Nanobody mutations against a PilZ domain-containing protein

Target, from Gammaproteobacteria: MSAPHTQFEDTCEITGIDNDVTVTGEILQFREHEFITAMIDRSARVSLRWNDRAHVYVGTFGGVEFESPGPKAITGPKRLGGAR

Starting nanobody: QVQLQESGGGLVQAGESLRLSCAASGGTFSIKVMGWFRQAPGKEREFVASIRWSDGKTYAMDFVKGRFTISRDNSKNTLYLQMNSLKPEDTAVYYCAASLINFLFKGPEVYDYWGQGTQVTVSS

This is the structural model for those sequences.
């Protein structure tokens, strides 16, 4: 496999640990293994930071601690000439 | 404007039950979550429980689980809190609140509308 550039979905699952609720967050900013900024319900902006021990992104908003595995990587067959 | 009005508070003995109600009126179709908060004298307002209006999913704090049940009646736009096995520590003003955000947050800052509160007093 020779796909040197990884693309990610523009959403991620975000789970409220306190309430055990999972929603889809719309990603605003993302840097793999560093941080995610995402919107919940197009109204709440949450910021999550990579936690090396837990291997998830974590943050707090609205009194709820959130975690996310981050966006899924987009993979597929090798493409010729396809650039971003 | 959404307006919220609580009722059902009162004085009860420890171990007894109360049912609180919150009637919502006005532009209620925009409400996504409703919940209950409480505030004892000298303490900060504290989240108790909430319910997501679209699917009825609930969340309640550990200190009330098994004792308090949040519910709703969509046909009347009414929120309820059934409080069983009441303790003196439950004495507080109970507030109904509503949020326009479709997620079960605990922070009062994400709730857009508030009732005036109803007093619950539990004596031993």
């Amino acid at each position: 496999m020779s796909a040197p550039h990884t693309q990610f979905e523009d959403t991620c699952e975000i789970t409220g640990i306190d309430n055990d609720v999972t929603v889809t967050g719309e990603i605003l900013q993302f840097r793999e293994h560093e941080f995610i900024t995402a919107m919940i319900d197009r109204s709440a902006r949450v910021s999550l930071r990579w936690n090396d021990r837990a291997h998830v992104y974590v943050g707090t908003f609205g009194g709820v601690e959130f975690e996310s595995p981050g966006p899924k990587a987009i993979t597929g067959p090798k493409r010729l000439g396809g650039a971003r | 404007q959404v307006q919220l009005q609580e009722s059902g508070g009162g004085l009860v003995q420890a171990g007894e039950s109360l049912r609180l109600s919150c009637a919502a009126s006005g532009g209620t179709f925009s409400i996504k979550v409703m919940g209950w908060f409480r505030q004892a004298p000298g303490k900060e307002r504290e989240f108790v429980a909430s319910i997501r209006w679209s699917d009825g999913k609930t969340y309640a704090m550990d200190f009330v689980k098994g004792r308090f049940t949040i519910s709703r009646d969509n046909s009347k736009n009414t929120l309820y809190l059934q409080m069983n096995s009441l303790k003196p520590e439950d004495t507080a003003v109970y507030y109904c609140a509503a949020s326009l955000i479709n997620f079960l947050f605990k922070g009062p800052e994400v709730y857009d509308y508030w009732g005036q509160g109803t007093q619950v007093t539990v004596s031993s």

The site combined nonpolar strand residues of the target (Val21, Val23, Ala44, Phe61, Val64, Phe66) with loops bearing Asp18, Asn19, Asp41, Gly62 and Gly63. The binder reached it mainly through CDR3, with help from CDR2. Numbering is sequential along each chain, not an antibody scheme.

All structures were computed, so every binding effect here is a prediction rather than a measurement. Each trial mutated the incumbent, meaning the best design so far. Mutated positions always belong to the binder, and their contact partners to the target.

Trial 1 made Gly107→Arg in CDR3, where the glycine formed a backbone-to-backbone hydrogen bond with Gly62. Relative to the starting design, it was predicted to bind worse. No reliable pose emerged; such a close backbone approach may leave little room for a side chain.

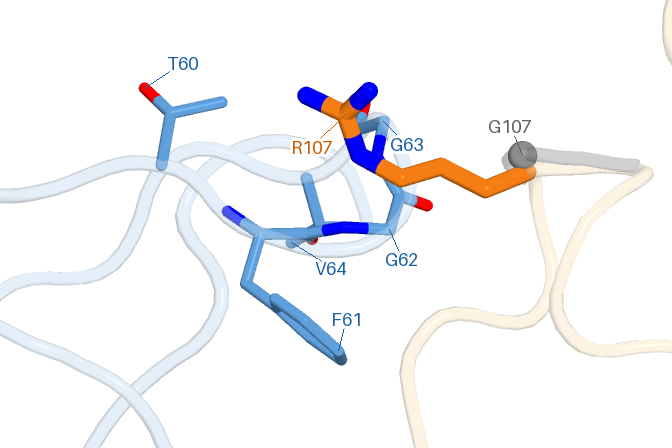
Gly107→Arg overlaid on the earlier pose near target Phe61, Gly62 and Gly63, with the old residue gray, the new orange and the target blue. Only one of the repeated predictions is pictured each time, with dashes for its possible hydrogen bonds; the text follows the consensus of the predictions, so the two can differ.

Trial 2 paired Phe105→Leu with Glu109→Asp. Phe105 lay against Ala44, Phe61, Gly62, Val64 and Phe66, while Glu109 only grazed Gly62 and Gly63. The predicted effect was to weaken binding. The model could not place this variant with confidence, and either shortened side chain could have been responsible.

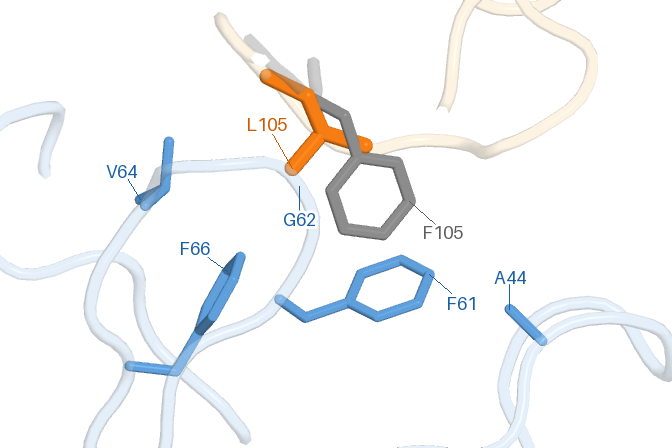
Phe105→Leu beside target Ala44, Phe61, Val64 and Phe66.

Trial 3 combined Tyr59→Arg, Asn102→Gly and Leu104→Thr. Tyr59 in CDR2 rested on Asp18 and Asn19, and the backbones of Asn102 and Leu104 hydrogen-bonded to Asp41 and Asn19, respectively. This binder was expected to hold the target less tightly than the incumbent. Its pose was uncertain, though glycine could have loosened the loop and threonine offered less nonpolar surface.

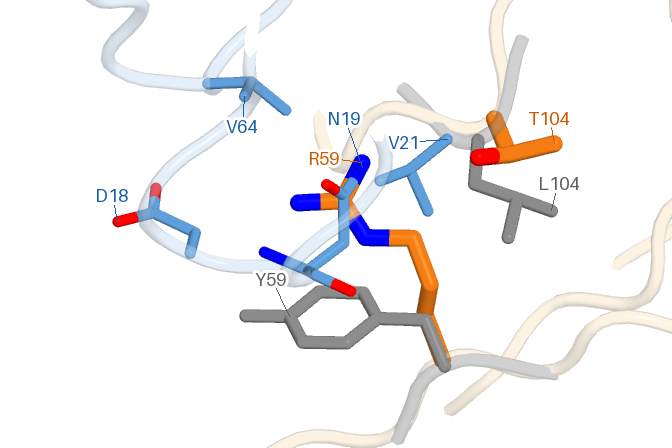
Tyr59→Arg and Leu104→Thr overlaid on the earlier pose near target Asp18, Asn19 and Val21.

Trial 4 tested Lys106→His. The lysine formed a salt bridge with Asp18, hydrogen-bonded to the backbones of Gly62 and Gly63, and leaned on Gly63. Predicted binding deteriorated, with no dependable pose. Histidine, shorter and mostly neutral, probably could not replace the salt bridge.

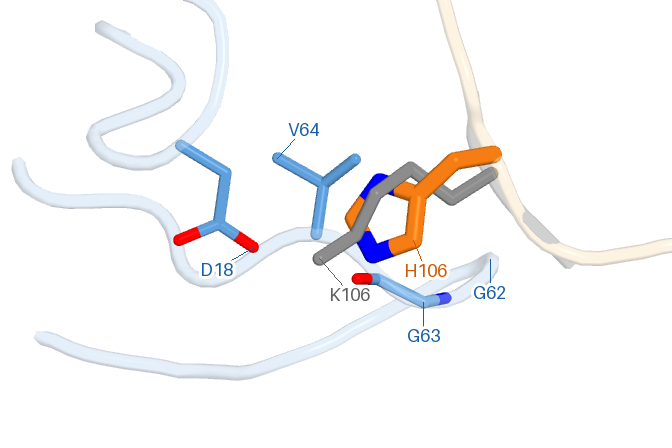
Lys106→His overlaid on the earlier pose near target Asp18, Gly62 and Gly63.

Trial 5 made Leu104→Phe, at a residue that engaged Asn19 through its backbone. Relative to the incumbent, it was predicted to bind better. Phe104 kept that hydrogen bond and added packing against Asn19 and Val21, although the binder's Lys57 eased off Val21. The broader ring plausibly covered this edge of the site more fully. Phe104 was carried forward.

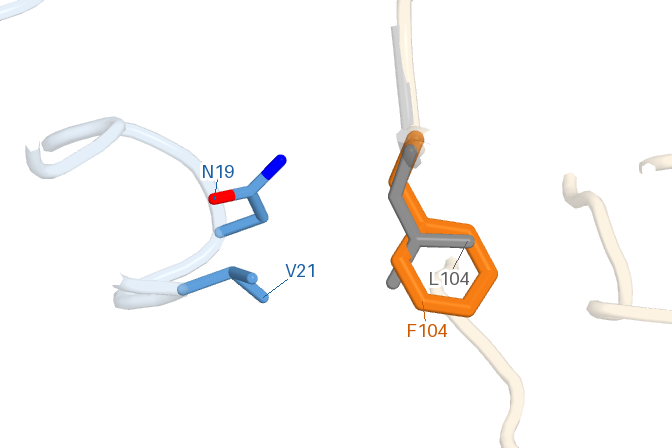
Leu104→Phe beside target Asn19 and Val21.

Trial 6 combined Tyr59→His, Asn102→Lys and Lys106→Arg. Tyr59 contacted Asn19 and hydrogen-bonded to Asp18's backbone, Asn102 sat against Asp41, and Lys106 held Asp18 and the Gly62–Val64 stretch. Together the mutations weakened modeled binding greatly, leaving no trustworthy pose. Arginine preserved the charge at 106, so shape may have mattered, but no single mutation could be blamed.

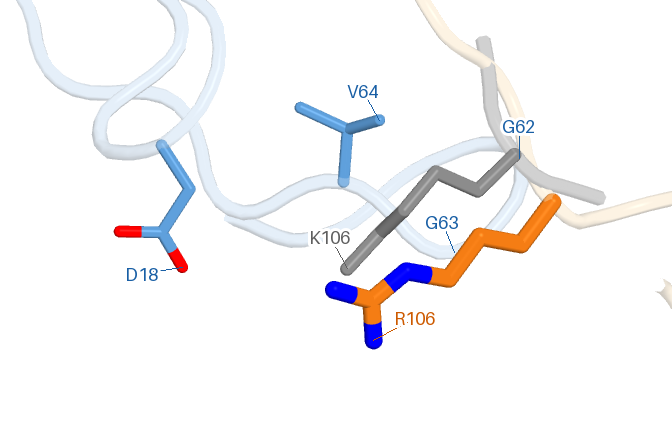
Lys106→Arg beside target Asp18, Gly62, Gly63 and Val64.

Trial 7 brought together Phe103→Tyr, Phe105→Asn and Lys106→Tyr. Phe103 nestled among Asn19, Val21, Val23, Ile40 and Phe66, Phe105 covered the patch around Phe61, and Lys106 paired with Asp18. The variant was predicted to bind far less tightly and could not be placed reliably. A polar amide on a greasy patch and the missing positive charge were both plausible causes.

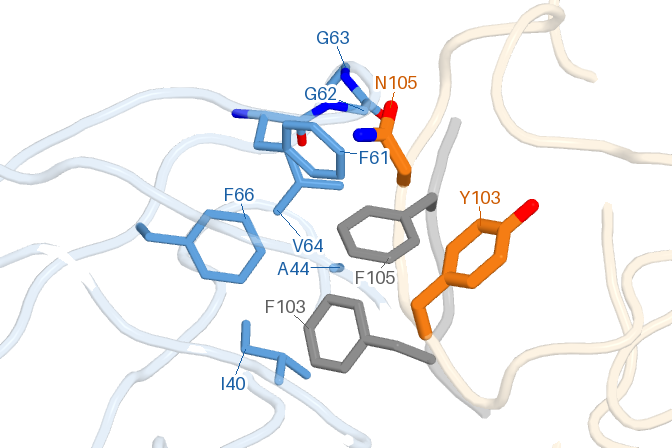
Phe103→Tyr and Phe105→Asn overlaid on the earlier pose near target Ile40, Phe61, Val64 and Phe66.

Trial 8 made Phe103→Glu, Phe104→His and Glu109→Tyr. Both phenylalanines touched Asn19 and Val21, with Phe103 also reaching Val23, Ile40 and Phe66; Glu109 skimmed Gly62 and Gly63. Computed binding deteriorated sharply, and the pose was unresolved. Burying a carboxylate among nonpolar residues would be costly, though it was not tested alone.

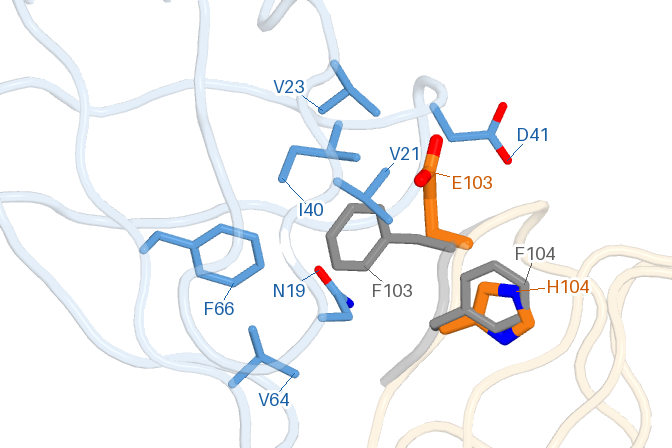
Phe103→Glu and Phe104→His overlaid on the earlier pose near target Asn19, Val21, Val23 and Phe66.

Trial 9 tested Phe103→Tyr by itself, at the ring lying among Asn19, Val21, Val23, Ile40 and Phe66. It was expected to bind better than the incumbent. Tyr103 retained that packing and added hydrogen bonds to Asn19 and the backbones of Gly16 and Val21. Those bonds apparently outweighed the loss of Tyr59's hydrogen bond to Asp18 and Phe104's packing against Asn19. Tyr103 was kept, and the result pointed to the other two mutations as the trouble in trial 7.

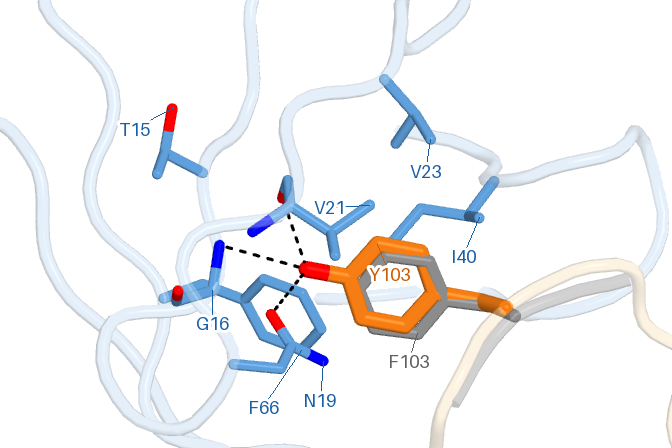
Phe103→Tyr beside target Gly16, Asn19, Val21, Val23 and Phe66.

Trial 10 combined Lys32→His, Phe105→Val and Val110→Tyr. Lys32 in CDR1 formed a salt bridge with Asp41, Phe105 spanned the patch from Ala44 to Phe66, and Val110 touched Phe61. The predicted effect was a severe weakening. Without a credible pose, lost charge, poorer filling and crowding near Phe61 all remained possible explanations.

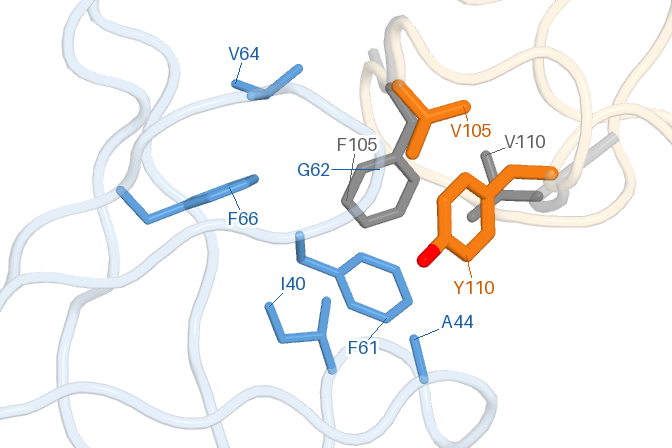
Phe105→Val and Val110→Tyr near target Ala44, Phe61, Val64 and Phe66.

Trial 11 paired Lys57→Arg with Phe105→Leu. Lys57 in CDR2 just brushed Val21, while Phe105 still covered Ala44, Phe61, Gly62, Val64 and Phe66. This binder was expected to bind much less tightly than the incumbent, and its placement was uncertain. Losing the ring may have been costly in this version of the binder, but arginine's share was unknown.

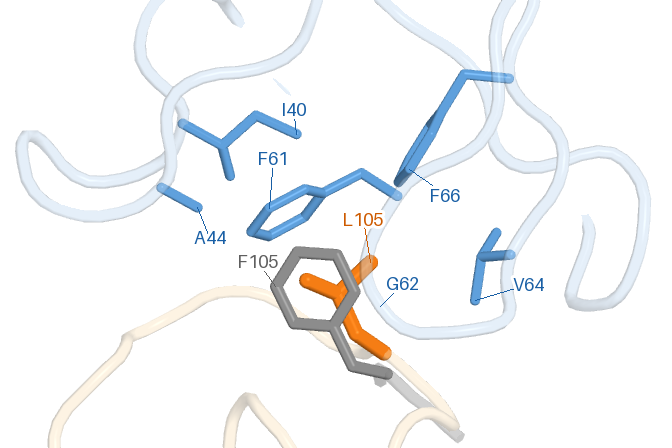
Phe105→Leu overlaid on the earlier pose near target Ala44, Phe61, Val64 and Phe66.

Trial 12 made Ser99→Leu and Leu100→Lys near the start of CDR3. Ser99 had no consistent target contact, and Leu100 only grazed Asp41. Predicted binding improved. Neither position gained contacts, though Val110 now also rested on Gly62. A subtle loop adjustment or attraction between Lys100 and Asp41 was conceivable, but the contacts did not really explain the gain. Both mutations were carried forward.

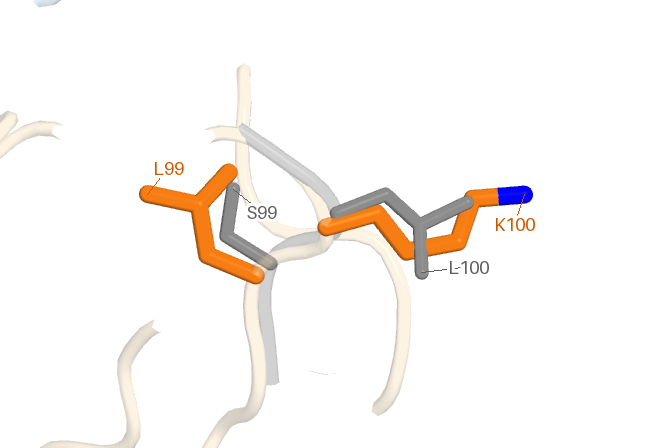
Ser99→Leu and Leu100→Lys, with no target residue near enough to be drawn.

Trial 13 paired Lys57→Arg with Tyr103→Phe. Lys57 had only slight contact with Val21, whereas Tyr103 combined nonpolar packing with hydrogen bonds to Gly16, Asn19 and Val21. Relative to the incumbent, the variant was predicted to bind worse. Phe103 lost those bonds and packed only against Val21, Val23 and Phe66, while Arg57 skimmed Asn19, Asp20 and Val21. Phe104 regained Asn19, but Asn102 stopped packing against Asp41. Given trial 9, the missing hydroxyl was the likelier cause.

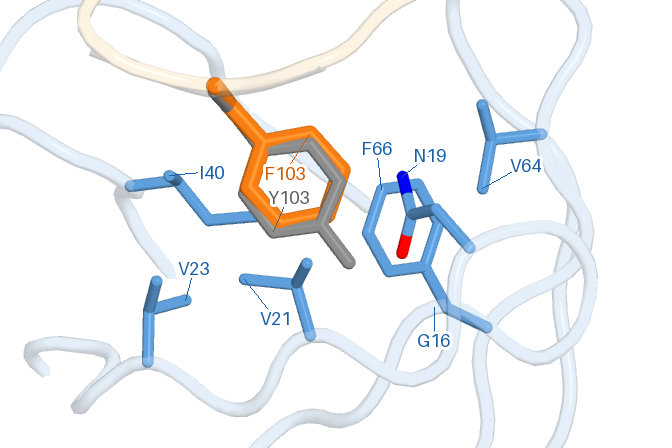
Tyr103→Phe beside target Gly16, Asn19, Val21, Val23 and Phe66.

Trial 14 tested Phe105→Val alone, replacing the ring that lay across Ala44, Phe61, Gly62, Val64 and Phe66. It weakened modeled binding drastically, and no convincing pose was found. Valine is nonpolar but short and branched next to the backbone, so it probably could not reach across the patch.

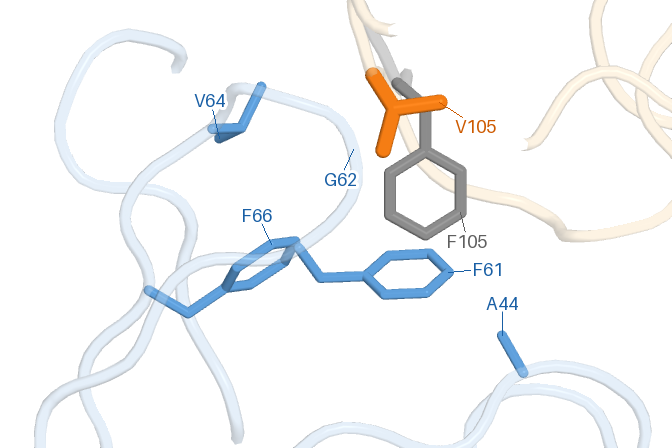
Phe105→Val beside target Ala44, Phe61, Val64 and Phe66.

Trial 15 combined Tyr103→Phe, Phe105→Ser and Lys106→Ala. These residues had supplied the hydrogen bonds around Asn19, the packing around Phe61 and the salt bridge to Asp18, respectively. The variant was predicted to bind far less tightly than the incumbent. Its pose was unsettled, likely because it gave up a hydroxyl, a ring and a charge at once.

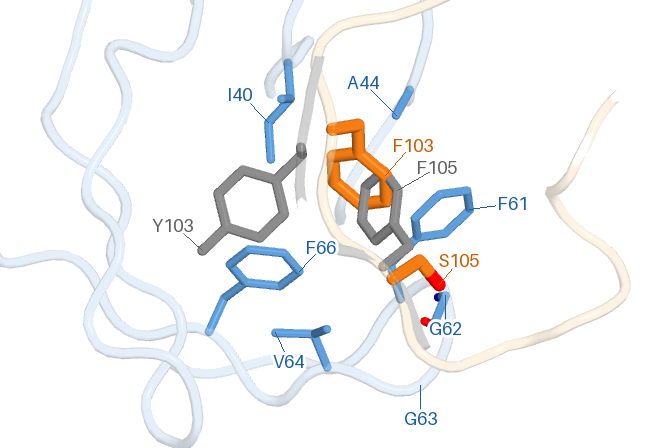
Tyr103→Phe and Phe105→Ser overlaid on the earlier pose near target Ile40, Phe61, Val64 and Phe66.

Trial 16 made Ile101→Val, Tyr103→Glu and Gly107→Pro. Ile101 lay against Ser43 and Ala44, Tyr103 occupied the pocket by Val21, and Gly107 bonded to Gly62's backbone. Computed binding deteriorated steeply, without a reliable pose. Glutamate again brought charge to a largely nonpolar pocket, and proline restricts the backbone and lacks an amide hydrogen; either might have sufficed.

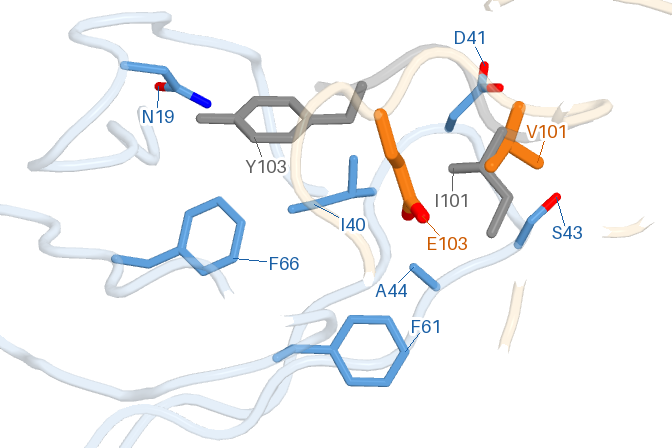
Ile101→Val and Tyr103→Glu overlaid on the earlier pose near target Asn19, Ser43, Ala44 and Phe66.

Trial 17 combined Arg52→Leu, Lys57→Arg and Phe105→Leu. Arg52 in CDR2 had no lasting target contact, Lys57 brushed Val21, and Phe105 covered Ala44, Phe61, Gly62, Val64 and Phe66. The variant was predicted to bind better than the incumbent and replaced it. Leu105 kept all those partners except Ala44, Leu52 stayed clear of the target, and Arg57 merely grazed Val21. Ile101 moved from Ser43 toward Phe61, perhaps compensating for the smaller leucine, while Asn102 and Tyr103 lost packing against Asp41 and Ile40, respectively. Two of these mutations had fared badly in trial 11, so Leu52, the inherited Leu99 and Lys100, or their combination apparently changed what the interface tolerated. The contacts did not show how.

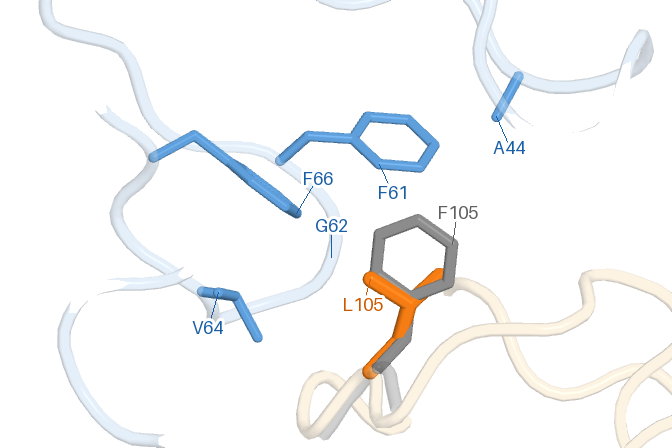
Phe105→Leu beside target Ala44, Phe61, Gly62, Val64 and Phe66.

That design was the best overall, with a confidently modeled interface and far better predicted binding than the start. It carried Arg52→Leu, Lys57→Arg, Ser99→Leu, Leu100→Lys, Phe103→Tyr, Leu104→Phe and Phe105→Leu.

Final nanobody: QVQLQESGGGLVQAGESLRLSCAASGGTFSIKVMGWFRQAPGKEREFVASILWSDGRTYAMDFVKGRFTISRDNSKNTLYLQMNSLKPEDTAVYYCAALKINYFLKGPEVYDYWGQGTQVTVSS

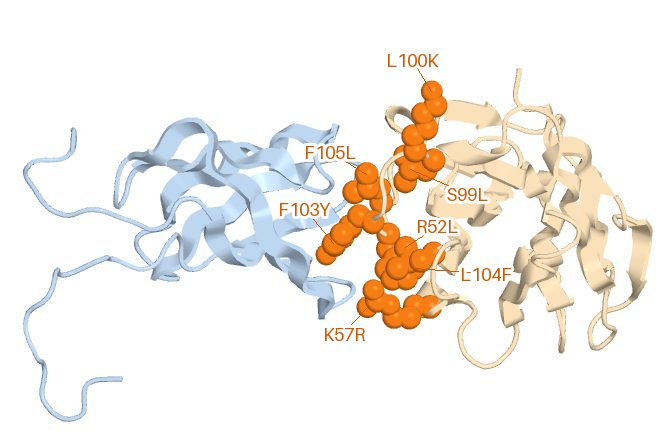
The final complex, with the target pale blue, the binder pale orange and side chains that differ from the start as orange spheres.

For this target, the predictions favored a CDR3 that covered the nonpolar strands and hydrogen-bonded to the neighboring loops. Binder positions 103 to 107 carried most of the interface. Tyrosine suited 103, packing against Val21, Val23 and Phe66 while bonding to Gly16, Asn19 and Val21. Phenylalanine suited 104, over Val21. Position 105 needed a sizable hydrophobic side chain against Phe61, Val64 and Phe66: phenylalanine, or leucine in the final context only. Lysine at 106 paired with Asp18, and glycine at 107 let the backbone meet Gly62. Around this core, the best design kept Lys32 and Asn102 at Asp41, Tyr59 at Asp18 and Asn19, Ile101 at Ala44 and Phe61, and Val110 at Gly62.

The predictions argued against valine at 105, histidine at 106 and arginine at 107, each tested alone. Glutamate at 103, polar residues at 105, other replacements at 106 and proline at 107 also looked unfavorable, but were seen only in combinations.